The target was a HigB family toxin from a type II toxin-antitoxin system of Pasteurellaceae. Its sequence: MIILGKNKLYAYVKKHPNAKSSIEDWIAIMETVQFKKPQDIKDCFRSVDFLAKNHCIFNISGNNHRLFVKVVYVAGNMIVRWIGTHSEYDKVDFNKLIDKGESNETIN

The site combined a hydrophobic patch, bordered by acidic helical residues, with neighbouring loops that offered backbone hydrogen bonds. The binder was an antibody Fv, its heavy (HC) and light (LC) chains each numbered sequentially. The starting design: VH: EVQLVESGGGLVQPGGSLRLSCAASGFSLSDDWTHWVRQAPGKGLEWVARIKPSDGDTRYADSVKGRFTISADTSKNTAYLQMNSLRAEDTAVYYCARPDPNIDFRSSDFDYWGQGTLVTVSS VL: DIQMTQSPSSLSASVGDRVTITCRASQDFGEYSPRSLAWYQQKPGKAPKLLIYWARLLKSGVPSRFSGSGSGTDFTLTISSLQPEDFATYYCQQERDDLWTFGQGTKVEIK

Here is the predicted structure of the unmutated complex.
């Protein structure tokens, strides 16, 4: 997969150094695989939440961090839309972020 | 700290039976798969069996299918390998092993290993 | 049945040498083959130690001189500068359809 929005991941690691190794592992895995359908992601990750419009939420370092992406299966792209801590995740309405679409590519 | 300790190895005659134990500490056996891997003296590693204690799902290598039974007692946090109809080629050090419970990814590797227990099948 | 063939079966090298060990699967596992591939180090009288998982991801605490690569049927473990403590036997391992298969091992001897 090609990862778009990696700058959000690097900015998050700067604020949260304890997430660095897990995020680097996530990046390395994404760059070695090609997901064609949601089941392919389920096959590679212990826990992932699937949302509308090909969005999903990964657990990073167990439940410590959450990573919200849009998957474009036909193009082989992962678009990083948001990353945060567990407590920040509990405060976010991801359905609202999905509805905002293009205006939210740079949010959070 | 995650630890696995095997016991129950020893000398047994061909056609005999033996039960191995894998006592777990620092994690619950119900969290993930537990495997048995064996190594004959001077030889390579051979996967034997696995169990997922949460649902009792089991899988065996063809070389042991029908003779060996893997089981778990989650109240004792212990896995077992019942070995019946033992043959000379079953002579090996038997390890229990499992994945890292803290990895976010599905992987097919063995991060934690016990010290091993020796089984010798000899007349 | 899936077979894993390692090459070479043994080698002798000097401290500082670059060492390459290959692992070949009898079948192509497709785009998920890296997920199922791991490398282990085993020293005499000890249990194996996981070095690399997902074909290329370094386990925490493993020195950066170890690296993994490959996909499909062909995988490689590289030690960029061999150290005295790297004397060991190395195994590749892969899982397919709930069957785990190890390579036959590669013994690395330090001259």
């Amino acid at each position: 997969m090609i990862i778009l929005g990696k700058n959000k991941l690097y900015a998050y690691v700067k604020k949260h150094p304890n997430a660095k190794s897990s995020i680097e592992d996530w990046i390395a895995i994404m760059e070695t695989v090609q997901f064609k359908k949601p089941q392919d992601i389920k096959d590679c990750f212990r826990s992932v939440d699937f949302l509308a419009k090909n969005h999903c939420i990964f657990n990073i370092s167990g439940n410590n961090h959450r990573l919200f992406v849009k998957v474009v299966y036909v193009a082989g792209n992962m678009i990083v839309r948001w990353i945060g801590t567990h407590s920040e995740y509990d405060k976010v309405d991801f359905n609202k972020l999905i509805d905002k679409g293009e205006s939210n590519e740079t949010i959070n | 700290e995650v630890q696995l300790v095997e016991s129950g190895g020893g000398l047994v005659q061909p056609g005999g039976s033996l039960r191995l134990s894998c006592a777990a500490s620092g994690f619950s056996l119900s969290d993930d798969w537990t495997h048995w891997v064996r190594q004959a003296p001077g030889k390579g590693l051979e996967w034997v069996a696995r169990i997922k204690p949460s649902d009792g799902d089991t899988r065996y290598a063809d070389s042991v299918k029908g003779r060996f039974t893997i089981s778990a007692d989650t109240s004792k946090n212990t896995a077992y390998l019942q070995m019946n109809s033992l043959r000379a080629e079953d002579t090996a050090v038997y390890y229990c092993a499992r994945p890292d419970p803290n990895i976010d990814f599905r992987s097919s590797d063995f991060d934690y290993w016990g010290q091993g227990t020796l089984v010798t099948v000899s007349s | 049945d899936i077979q894993m063939t390692q090459s070479p079966s043994s080698l002798s090298a000097s401290v500082g040498d670059r060492v390459t060990i290959t692992c070949r699967a009898s079948q192509d596992f497709g785009e998920y083959s890296p997920r199922s591939l791991a490398w282990y180090q085993q020293k005499p009288g000890k249990a194996p130690k996981l070095l690399i998982y997902w074909a290329r991801l370094l386990k925490s605490g493993v020195p950066s001189r170890f690296s993994g690569s490959g996909s499909g049927t062909d995988f490689t473990l590289t030690i960029s500068s061999l150290q005295p403590e790297d004397f060991a036997t190395y195994y590749c391992q892969q899982e397919r359809d709930d069957l785990w298969t190890f390579g036959q091992g590669t013994k690395v001897e330090i001259k």

All structures and binding outcomes here were predicted from models, not measured.

The first trial made LC L57R in CDR-L2, where leucine rested on target I29. Following the edit, the complex was predicted to be less stable, and leucine stayed. No reliable pose emerged, but a charged side chain probably suited this hydrophobic contact poorly.

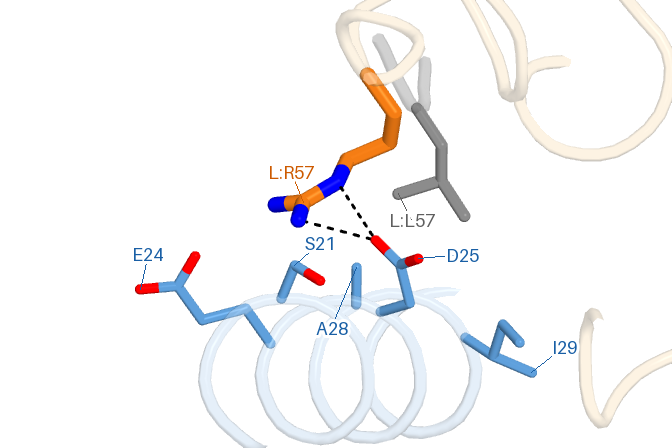
LC L57R near target D25, A28 and I29, with the old side chain gray, the new one orange and target residues blue. These views use one predicted model apiece and draw its polar contacts as dashes; some don't hold up in repeat predictions, and the text doesn't count them.

The second trial made HC P99R in CDR-H3, where proline only grazed target R46. Predicted affinity improved greatly, and this became the best design so far. The arginine lay near the like charge of target R46, which did not explain the gain. The benefit may have been indirect: LC L57 reached target T32, LC K59 formed a salt bridge with target D25, and LC S60 hydrogen-bonded to target E24, although some other packing was lost.

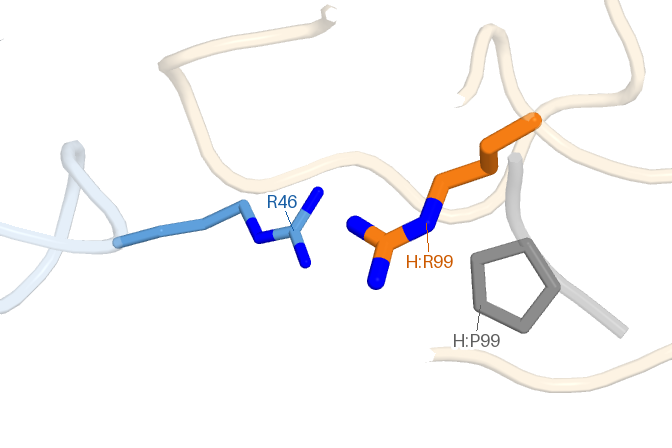
HC P99R beside target R46.

The third trial combined HC N102E, D104Q and F105Y in CDR-H3. The asparagine had touched target S61, the aspartate had bonded to the backbone of target R46, S61 and G62, and the phenylalanine had covered target D25, I29 and F45. The set was predicted to be neutral for binding and was dropped. HC E102 made a backbone bond with target G62, while HC Q104 traded the bonds to target S61 and G62 for one to target S22. Tyrosine kept the ring's packing. Gains and losses may have cancelled.

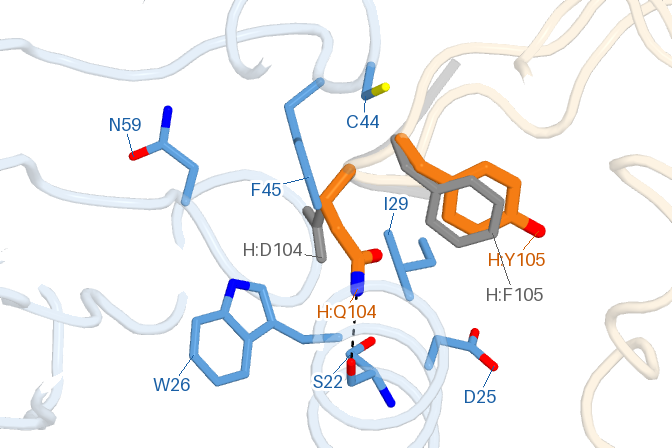
HC D104Q and F105Y among target S22, D25, I29 and F45.

The fourth trial made HC F105Y alone, changing the ring over target D25, I29 and F45. In silico, the edit raised affinity, and it was kept. Tyrosine held the same partners, while HC R106 gained contact with target D43 and LC L57 with target A28. A hydroxyl plausibly suited the patch's acidic rim, and the previous trial's other edits had apparently offset this benefit.

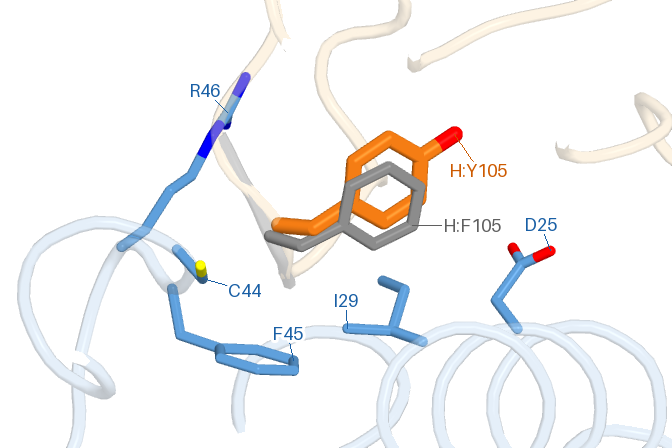
HC F105Y against target D25, I29 and F45.

The fifth trial combined HC I103K and R106Y with the framework edit LC Y53R. HC I103 had bonded through its backbone to target R46, HC R106 had lain along target D43 to R46 and bonded to nearby backbone, and LC Y53 had hydrogen-bonded to target D25. The modelled complex was more stable, and all three were carried forward. HC K103 formed a salt bridge with target D25, which also gained a hydrogen bond from HC Y105, while LC R53 made no lasting contact. HC Y106 retained the packing and a backbone bond to target C44. Better pairing around target D25 may have helped, though no edit was isolated.

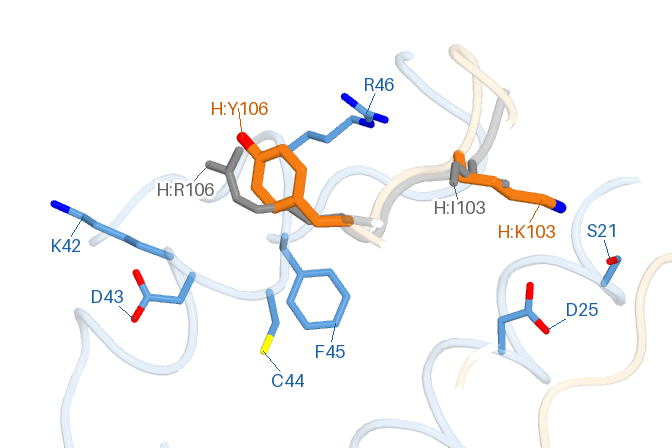
HC R106Y and I103K with target D25 and K42 to R46.

The sixth trial made HC Y105K, replacing the ring that bonded to target D25 and covered target I29 and F45. Predicted affinity was sharply reduced, so tyrosine remained. The variant could not be placed with confidence. Although lysine could pair with an aspartate, it presumably lacked the broad face that the patch required.

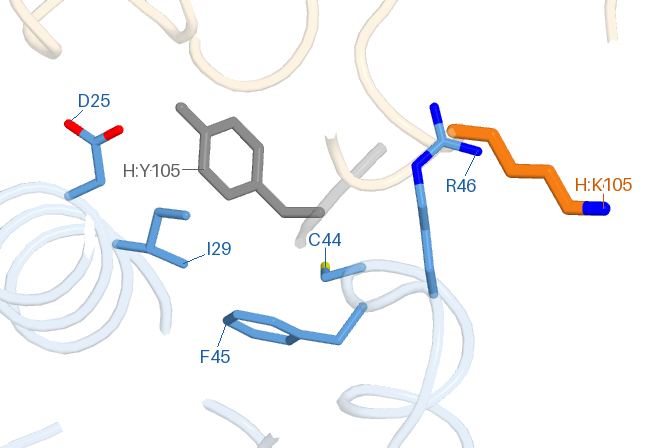
HC Y105K, laid onto the earlier pose, near target D25, I29 and F45.

The seventh trial paired HC Y105E, at the same patch, with LC Y32S in CDR-L1, where tyrosine had touched target V33 and C44 and hydrogen-bonded to target D40. The pair was predicted to be highly detrimental to binding and was discarded. Glutamate still reached target I29 and F45 but put negative charge beside target D25, and serine found no stable partner. Repulsion and lost aromatic packing could both have contributed.

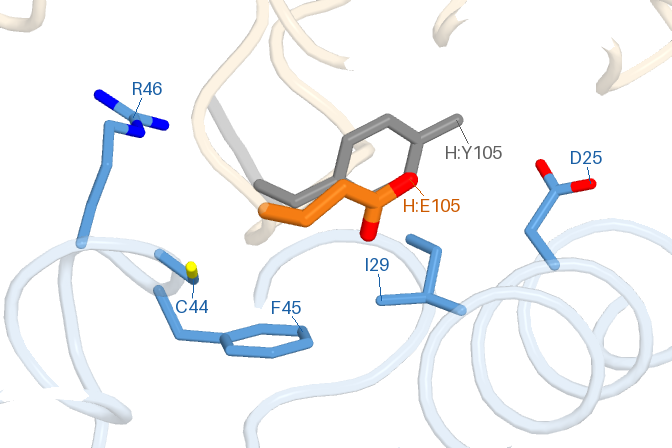
HC Y105E beside target D25, I29 and F45.

The eighth trial combined HC R99Y, HC Y105R and LC W54L. The old arginine had sat near target R46, the tyrosine on the hydrophobic patch, and the CDR-L2 tryptophan against target I29, V33 and C44. In silico, the edits lowered affinity steeply, and none was kept. With no dependable pose the cause was uncertain, though removing both rings around target I29 was a plausible one.

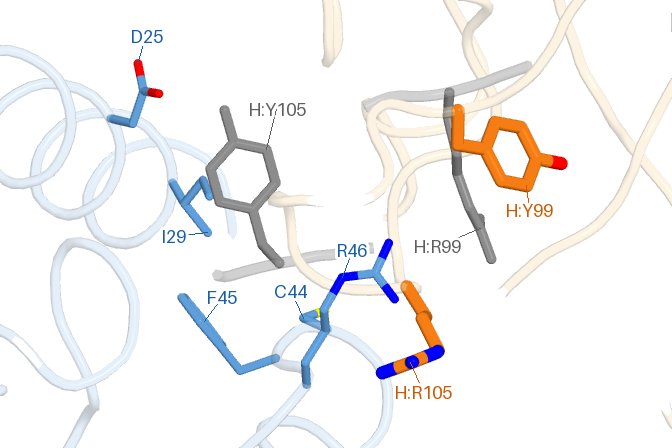
HC Y105R and R99Y, laid onto the earlier pose, near target I29, F45 and R46.

The ninth trial made HC D100V and D104E. The former aspartate had scarcely met target R46, whereas the latter had touched target I60 and bonded to the backbone of target R46, S61 and G62. The modelled complex was far less stable, and both aspartates stayed. Valine made no persistent contact, while glutamate preserved the old contacts and added a bond to target S22. However, target R46 lost its salt bridge with HC D32 and its bond to HC K103, suggesting a costly shift in the binder's loops.

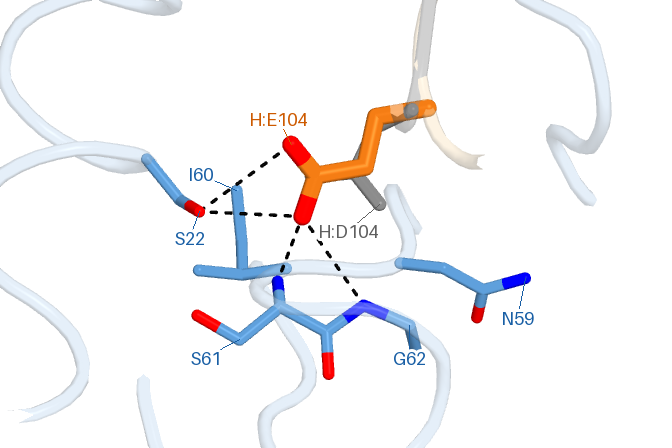
HC D104E with target S22, I60, S61 and G62.

The tenth trial made LC R56Y, L57F and L58F in CDR-L2. LC R56 had leaned on target T32 and LC L57 on target D25, A28 and I29, while LC L58 had no regular partner. Computed affinity was greatly reduced, and the best design so far stood. The rings touched the same residues as their predecessors, which explained little. Their bulk may have disturbed the fit nearby, since HC Y105 lost its bond to target D25.

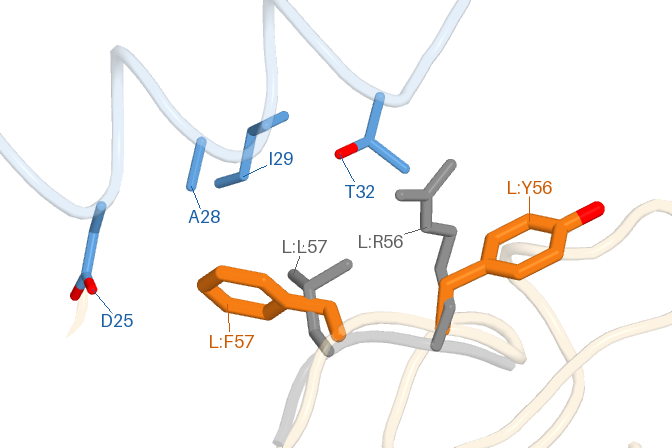
LC L57F and R56Y near target A28, I29 and T32, with the old binder laid onto the new pose.

The eleventh trial made LC R56N, shortening the side chain against target T32. The edit was predicted to be neutral for binding and was not adopted. Asparagine hydrogen-bonded to that threonine, apparently an even exchange for the packing.

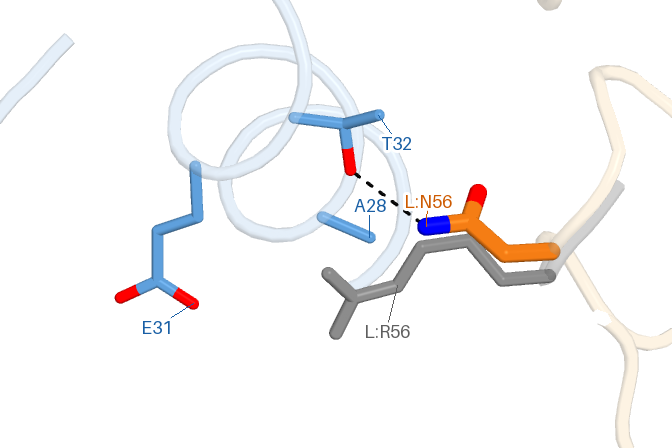
LC R56N beside target A28, E31 and T32.

The twelfth trial made HC Y105S, where tyrosine spanned target D25, I29 and F45. In silico, affinity fell markedly, and tyrosine was retained. Serine reached only target F45. A new salt bridge between LC R53 and target D25 seemingly could not compensate for the uncovered patch.

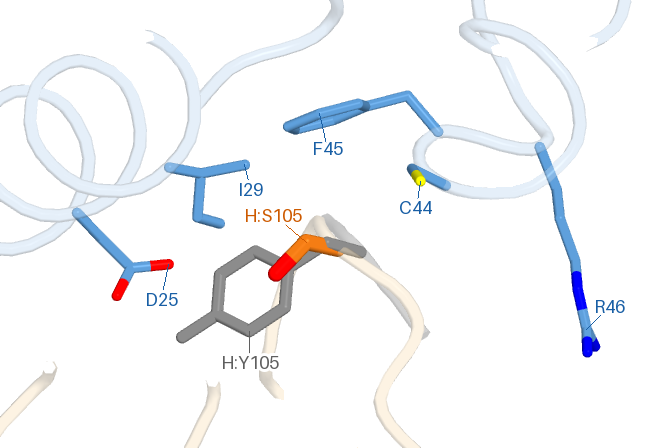
HC Y105S with target D25, I29 and F45.

The thirteenth trial combined LC R35Y and L57N. The CDR-L1 arginine had bonded to the backbone of target D43, and the leucine had lain against target D25, A28 and I29. The complex was predicted to be much less stable, and neither edit was kept. No trustworthy pose was available, but losing either the hydrogen bond or the nonpolar contact might have been responsible.

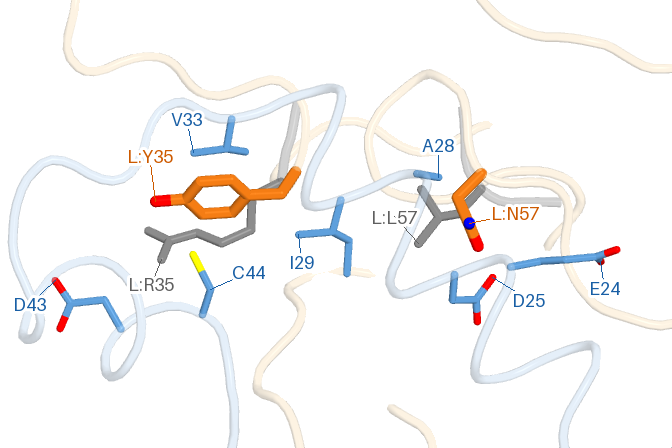
LC L57N and R35Y, laid onto the earlier pose, near target A28, I29 and D43.

The fourteenth trial made LC E31V and Y32K in CDR-L1. The glutamate had sat near the like charge of target D40, and the tyrosine had touched target V33, D40 and C44. Predicted affinity improved, and both edits were kept. Valine took over the tyrosine's packing partners and added target F35, while lysine settled against target D43. Relief of repulsion and new nonpolar contact probably helped, although the edits were not tested separately.

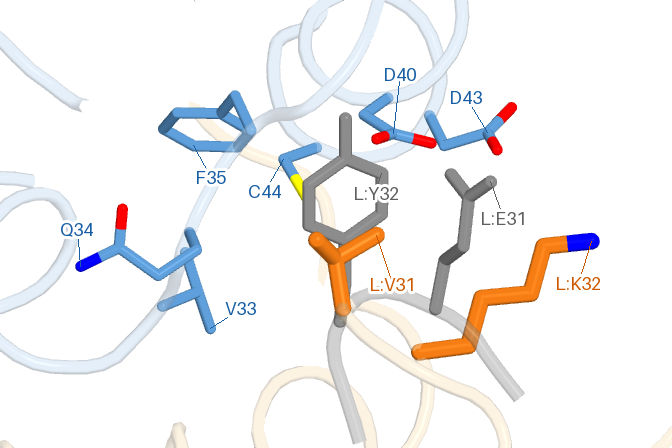
LC E31V and Y32K near target V33, F35, D40 and D43, with the old binder laid onto the new pose.

The best design overall carried HC P99R, I103K, F105Y and R106Y with LC E31V, Y32K and Y53R, and was predicted to bind far better than the start. Its sequence: VH: EVQLVESGGGLVQPGGSLRLSCAASGFSLSDDWTHWVRQAPGKGLEWVARIKPSDGDTRYADSVKGRFTISADTSKNTAYLQMNSLRAEDTAVYYCARRDPNKDYYSSDFDYWGQGTLVTVSS VL: DIQMTQSPSSLSASVGDRVTITCRASQDFGVKSPRSLAWYQQKPGKAPKLLIRWARLLKSGVPSRFSGSGSGTDFTLTISSLQPEDFATYYCQQERDDLWTFGQGTKVEIK

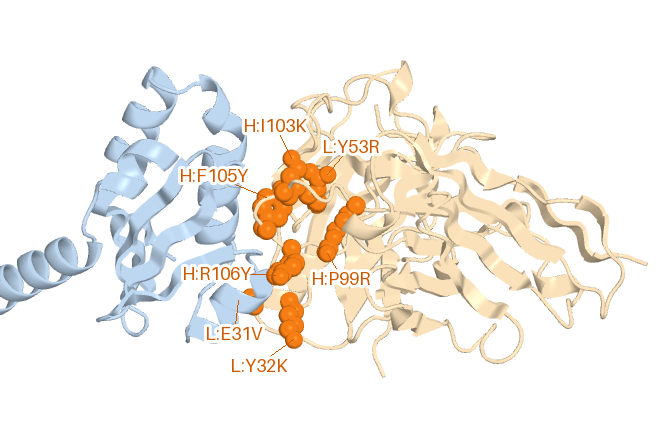
The whole final complex, with the target pale blue, the binder pale orange and side chains that differ from the start as orange spheres.

The predictions favored an aromatic residue at HC 105, preferably tyrosine, covering target I29 and F45 and bonding to target D25. Beside it, HC K103, D104 and Y106 held target C44, R46, S61 and G62 through hydrogen bonds involving backbone, and HC D32 paired with target R46. Arginine was preferred to proline at HC 99, for unclear reasons. The favored light chain placed hydrophobic side chains at LC 31, 54 and 57, and basic ones at LC 32 and 35 beside target D43, while LC 56 accepted arginine or asparagine. The models disfavored small or charged residues at HC 105 and arginine at LC 57. Less certainly, because the edits came in groups, they argued against extra aromatic bulk in CDR-L2, acidic side chains facing target D25 or D40, and replacing HC D100 and D104 together.